Side-chain changes in a minibinder against a bacterial DUF6924 domain-containing protein

Target sequence: MPRIGDTEQAVVLRTDFSDEACWRSVRAEVLAETVDGFRAYVDVIEDPAFDGLGTDEVLAAVGDDYRWGYLVVGDRVTMTEAEHPFLVLDLLHERGRSFRALPREIQSIENNLSIANMDFSEFADSASPDGVFRGFE

Starting sequence of the 86-residue minibinder: MSKAERGLYTDRLIQLRHSLESEEAEEYLDLMWDLNLGEEEIPQEELEEKYEKYEKIAEEVKDDPLPYLGAEVVLEKIEEKMEEQQ

In silico complex, binder last:
Amino acid sequence: MPRIGDTEQAVVLRTDFSDEACWRSVRAEVLAETVDGFRAYVDVIEDPAFDGLGTDEVLAAVGDDYRWGYLVVGDRVTMTEAEHPFLVLDLLHERGRSFRALPREIQSIENNLSIANMDFSEFADSASPDGVFRGFE
Amino acid sequence: MSKAERGLYTDRLIQLRHSLESEEAEEYLDLMWDLNLGEEEIPQEELEEKYEKYEKIAEEVKDDPLPYLGAEVVLEKIEEKMEEQQ
């Protein structure tokens, strides 16, 4: 079982390795700086040992020394759906609760959750009816 | 403050985080967790001490707009906590 340990920044985990071109594109979008100079401060884990892990297995892979209250996952859904939504998992309040988020929205999610300025539920409750967070209205 | 307005303030707080050395950044994250998620009262003397610290940090970074704005948000959050506890 692969493991996610004590990382310097919150993690974006790759769990689908079927499409390298798609992954490079969405990864670049996640890491991109906004017009105003803000960016997501994340450690991207691309270890093939995580390939194909589902949510329960990912949650089990998170070590007790992981200090961020959430985890972002680029999985099969991210690779195959047109909008490439990332999975965002709660680790702090309702462990295993999730929502999806567009790659461009990871920046504000990381910036707010990493310093506890907002709660996971504020993003999750603001997702569109299809479960995808596309920004605050 | 709306959810969107809090999000905008968070971006400045992250830029301040990255301007601090490791030990100061760790203390900064602890403070922000206490201010935003902590349930217990923080002694007023401790809040006054933190306020002075972030006034000094704001002065040190005043020519760098993003960290400066982050320091101002921290000062506002400390003041709000002081008022809530009175």

The site on the target combines helical residues, including Glu110, Asn111, Ser114, Ile115 and Glu122, with several loops. These loops supply aromatic rings (Phe38, Tyr41, Trp68), charged groups (Glu8, Asp36, Arg67) and the stretch from Ala116 to Met118. All structures and binding outcomes here are computed, and none has experimental support. Each variant is built on the best design so far, called the parent. The first parent is the starting design, which cannot be placed on the target with confidence.

1. The binder with threonine in place of Lys3 and glutamate in place of Asn36 is predicted to underperform the parent. The changes lie in helices 1 and 2, respectively. Neither design docks reliably, so contacts cannot explain the result.

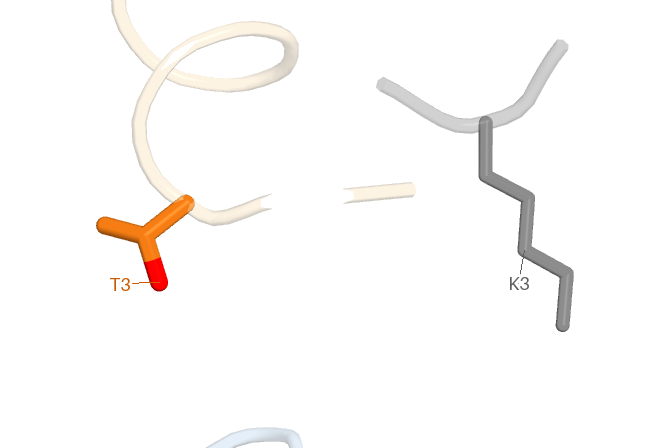
Threonine (orange) in place of Lys3 (gray), with the parent laid onto the variant's pose; target residues, blue in close-ups, are too distant to be drawn here. Here and below, any dashes link polar atoms that lie close in one sampled model; the text counts only contacts that most of the models share.

2. In the variant with methionine in place of Gln15 and valine in place of Asn36, the modelled hold on the target is weaker. Each helix trades an amide for a nonpolar side chain, yet no dependable interface emerges.

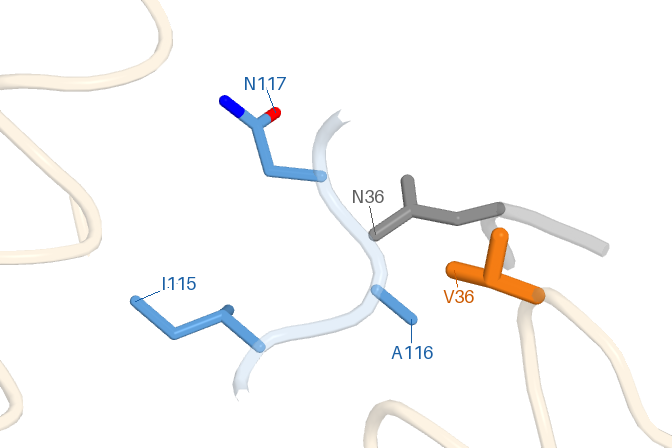
Valine in place of Asn36, with target Ile115, Ala116 and Asn117.

3. Engineered into the parent, glutamine in place of Lys3 and histidine in place of Leu13 loosen predicted binding. Helix 1 gives up a charge and an aliphatic side chain, but with placement still uncertain, the cause is unclear.

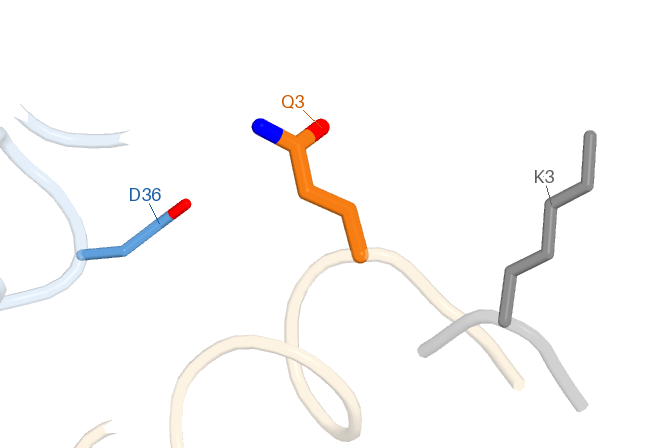
Glutamine in place of Lys3, with target Asp36 and the parent laid onto the variant's pose.

4. The binder with glycine in place of Asn36 is expected to bind less well than the parent. There are no trustworthy contacts to compare. All three variants that replace Asn36 have fared worse, though only this one isolates the position.

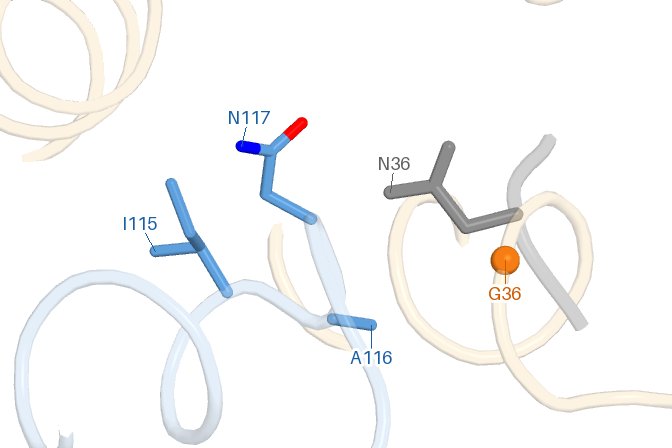
Glycine in place of Asn36, with target Ile115, Ala116 and Asn117.

5. With methionine in place of Ile14 in helix 1 and asparagine in place of Leu29 in helix 2, the binder's computed hold is weaker. Its position on the target stays unresolved, and neither change can be blamed separately.

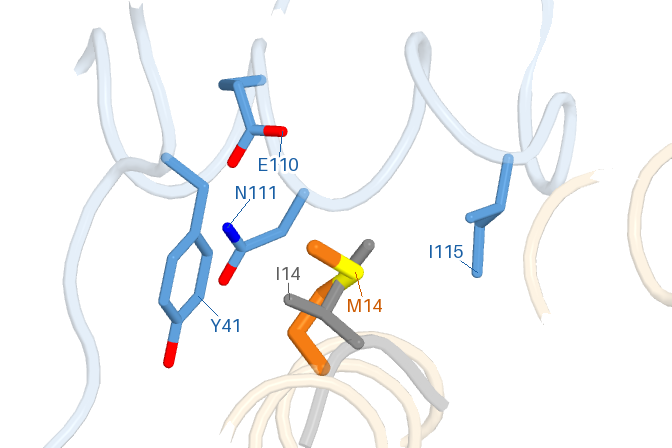
Methionine in place of Ile14, with target Tyr41, Glu110, Asn111 and Ile115.

6. Introduced into the parent, phenylalanine in place of Asp11 and arginine in place of Trp33 tighten predicted binding. A well-defined complex now appears. On helix 1, Phe11 rests against target Phe38. On helix 2, Arg33 lies against target Trp68 and Ile115 and hydrogen-bonds to the backbone of Ser114, despite the like charge of target Arg67 nearby. Ring against ring suits the first patch, and arginine's aliphatic stem and hydrogen-donating tip suit the second, so either change may contribute. Both are carried forward.

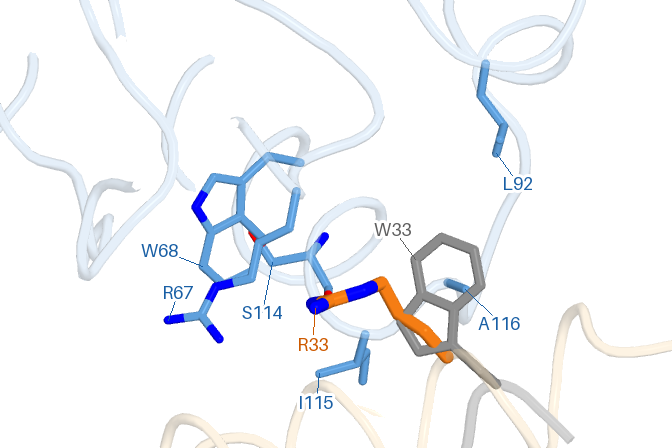
Arginine in place of Trp33, with target Arg67, Trp68, Ser114 and Ile115 among its neighbours.

7. The binder with valine in place of Met32 is predicted to fall far short of the parent. Met32, on helix 2, lies against target Ile115, whereas the variant has no reliable placement. Valine may be too short to reach, and its branching also suits a helix less well.

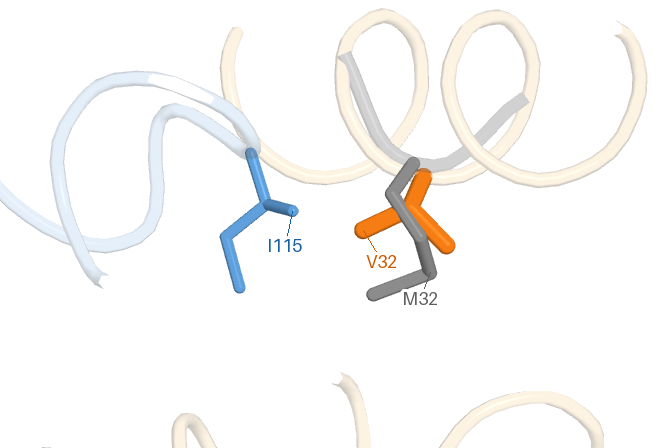
Valine in place of Met32, with target Ile115.

8. In the variant with aspartate in place of Glu26 and leucine in place of Asp30, the modelled hold is weaker. In the parent's helix 2, Glu26 sits near the similarly charged target Glu8, and Asp30 forms a salt bridge with target Arg67. Docking now becomes uncertain, plausibly because leucine cannot keep that bridge, although the two effects are not separated.

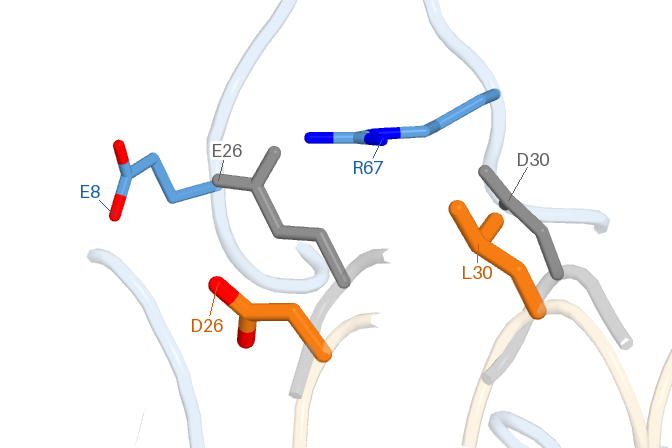
Aspartate in place of Glu26 and leucine in place of Asp30, with target Glu8 and Arg67.

9. Built into the parent, asparagine in place of Tyr9 loosens computed binding. The tyrosine on helix 1 leans against target Asn117, and without it the complex is poorly defined. The smaller amide probably offers too little packing surface.

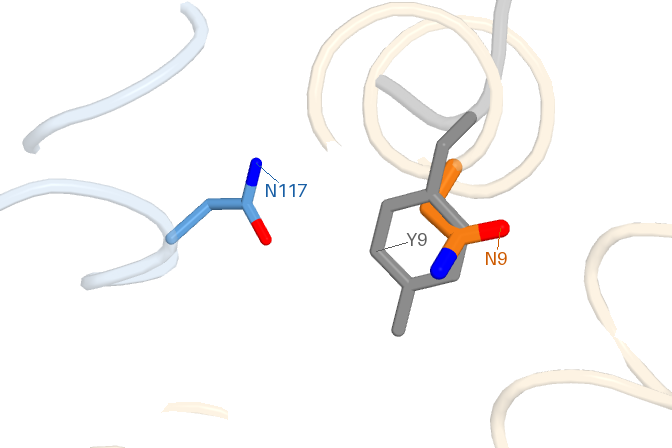
Asparagine in place of Tyr9, with target Asn117.

10. The binder with glutamine in place of His18 and valine in place of Met32 is predicted to underperform the parent. Beforehand, His18 on helix 1 only grazes target Arg39 and Tyr41, while Met32 meets target Ile115; afterwards, no placement is dependable. Valine alone was already damaging, so little can be concluded about the glutamine.

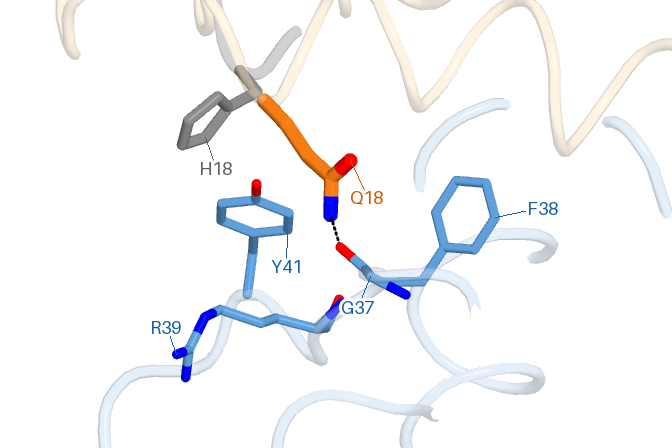
Glutamine in place of His18, with target Gly37, Phe38, Arg39 and Tyr41.

11. In the variant with alanine in place of Gln15, the predicted hold on the target is far stronger. Glutamine makes no consistent contact, whereas alanine fits against target Phe38. Other helix 1 contacts shift: binder Thr10, Phe11 and Leu13 gain packing with target Met118, Asp36 and Asn117, respectively. Binder Arg6 and Tyr9 lose their packing with target Met118 and Asn117, and binder Thr10 loses a hydrogen bond to target Asn112. The small, helix-favoring alanine probably lets the helix settle more snugly. This variant becomes the parent.

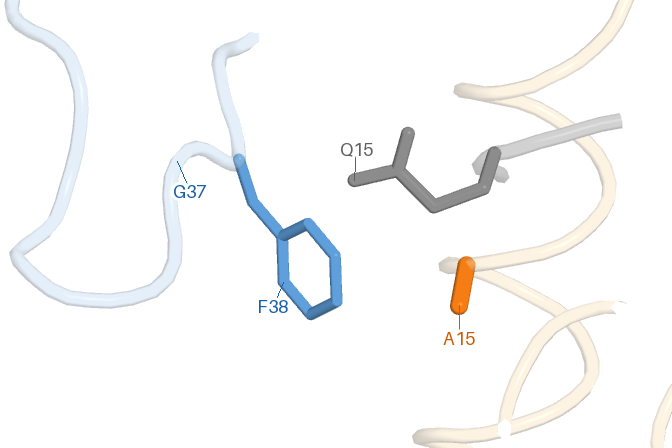
Alanine in place of Gln15, with target Gly37 and Phe38.

12. Engineered into the parent, glutamate in place of Arg33 greatly loosens modelled binding. The arginine contacts target Trp68 and hydrogen-bonds to the target backbone at Ser114, while the variant finds no convincing position. Glutamate is shorter and cannot donate to a backbone carbonyl, which may outweigh any attraction to target Arg67.

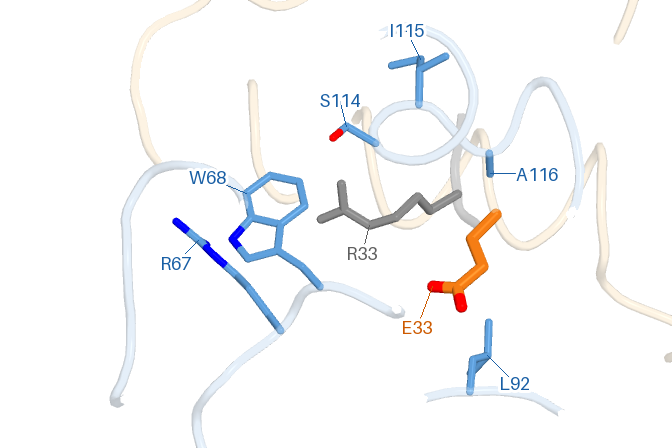
Glutamate in place of Arg33, with target residues including Arg67, Trp68, Ser114 and Ile115.

13. The binder with valine in place of Phe11 and tyrosine in place of Arg17 is expected to bind much less well than the parent. In the parent's helix 1, Phe11 touches target Asp36 and Phe38, and Arg17 touches target Tyr41 and Ile115. The variant cannot be docked reliably. Losing a ring at one position or crowding one into the other could be responsible.

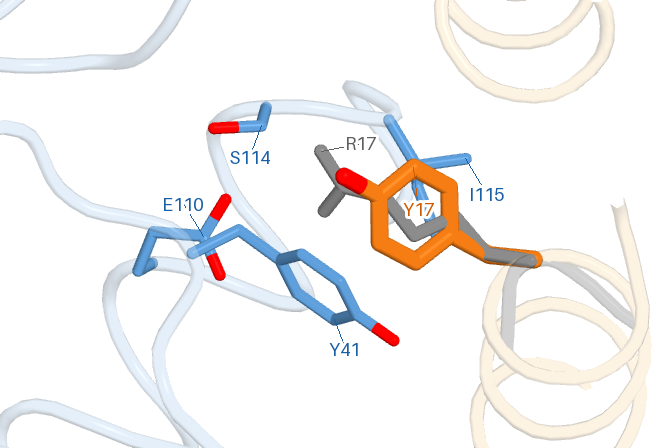
Tyrosine in place of Arg17, with the variant laid onto the parent's pose beside target Tyr41, Glu110, Ser114 and Ile115.

14. With arginine in place of both Gly7 and Leu29, the binder's computed hold is stronger. Position 7, on helix 1, makes no lasting target contact before or after. Arg29 keeps leucine's packing against target Trp68, Ser114 and Ile115 and adds a hydrogen bond to the backbone of target Glu8, though it approaches the positive target Arg67. Binder Arg33 regains contact with target Ile115, while binder Arg6 loses a hydrogen bond to the target's Asn117 backbone and binder Glu26 loses a salt bridge to target Arg67. Arg29 looks the likelier contributor, but replacing glycine may also stabilize helix 1. Both changes are kept.

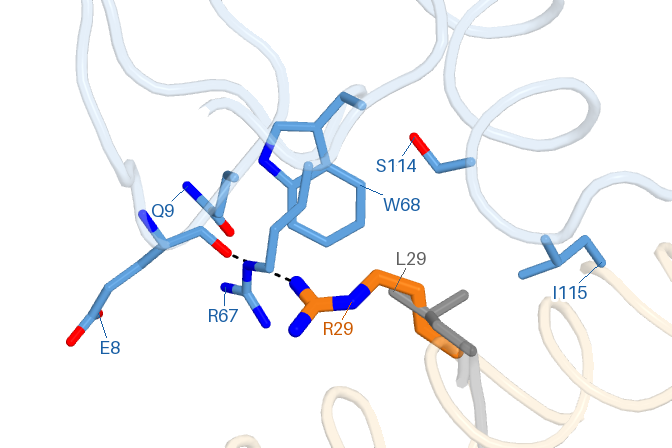
Arginine in place of Leu29, with target Glu8, Gln9, Arg67, Trp68, Ser114 and Ile115.

15. Introduced into the parent, aspartate in place of Phe11 and tryptophan in place of Arg33 loosen predicted binding. These are the starting residues, yet a defined complex now survives with them. Asp11 merely brushes target Phe38, where phenylalanine packed against both it and Asp36. Trp33 meets target Leu92 and Ala116, giving up arginine's contacts with target Trp68, Ile115 and the Arg67 backbone. A new backbone hydrogen bond between binder Thr10 and target Asn117 apparently does not compensate.

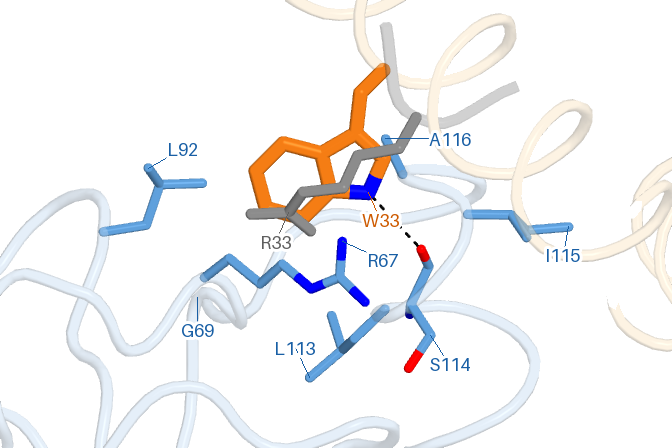
Tryptophan in place of Arg33, with target residues including Arg67, Leu92, Ile115 and Ala116.

16. The binder with lysine in place of Phe11 and asparagine in place of Ile14 is predicted to roughly match the parent. Lys11 still lies against target Phe38 and exchanges packing with target Asp36 for a salt bridge. Asn14, like isoleucine, contacts target Phe38 and Asn111, and binder Leu13 gains contact with target Ile115. The new interactions may offset the lost nonpolar surface. The parent is retained.

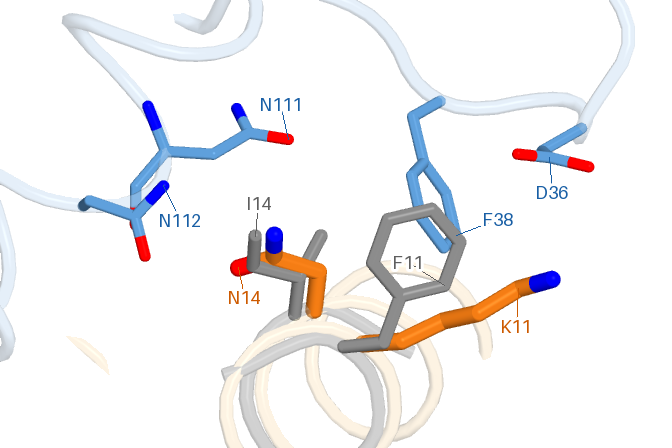
Asparagine in place of Ile14 and lysine in place of Phe11, with target Asp36, Phe38, Asn111 and Asn112.

The best design is variant 14, which carries Arg7, Phe11, Ala15, Arg29 and Arg33. It has a confidently modelled interface and is predicted to bind far better than the starting design.

Final sequence: MSKAERRLYTFRLIALRHSLESEEAEEYRDLMRDLNLGEEEIPQEELEEKYEKYEKIAEEVKDDPLPYLGAEVVLEKIEEKMEEQQ

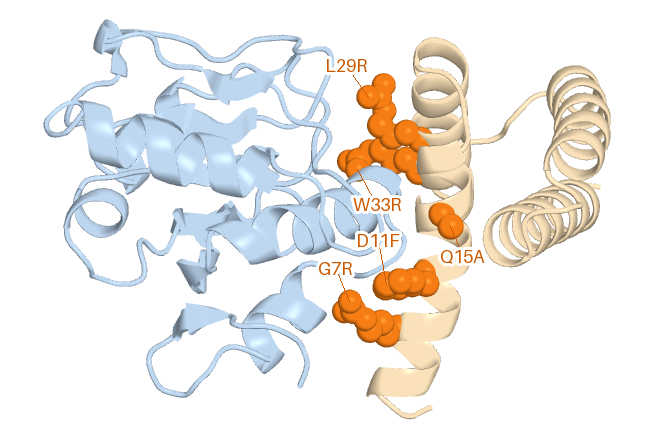
The final complex, with the target pale blue, the binder pale orange and side chains that differ from the start as orange spheres.

On binder helix 1, the predictions favor close packing around target Phe38. The clearest preference is for a small side chain, alanine, at position 15. Phe11 and Ile14 complete this patch, although lysine and asparagine together do about as well. In the final model, binder Arg17 and His18 lie against target Tyr41, binder Thr10 and Leu13 meet target Met118 and Asn117, and binder Arg6 and Arg17 form salt bridges with target Glu122 and Glu110.

On binder helix 2, the predictions favor long, flexible side chains around target Trp68 and Ile115: methionine at 32, and arginines at 29 and 33 that also hydrogen-bond to the target backbone. They favor keeping binder Asn36, which ends up hydrogen-bonded to the backbone of target Ile115 and Ala116. Single changes argue against valine at 32 and glutamate at 33 and, in earlier parents, asparagine at 9 and glycine at 36. Near target Arg67, packing and backbone hydrogen bonds appear to count for more than avoiding a like charge.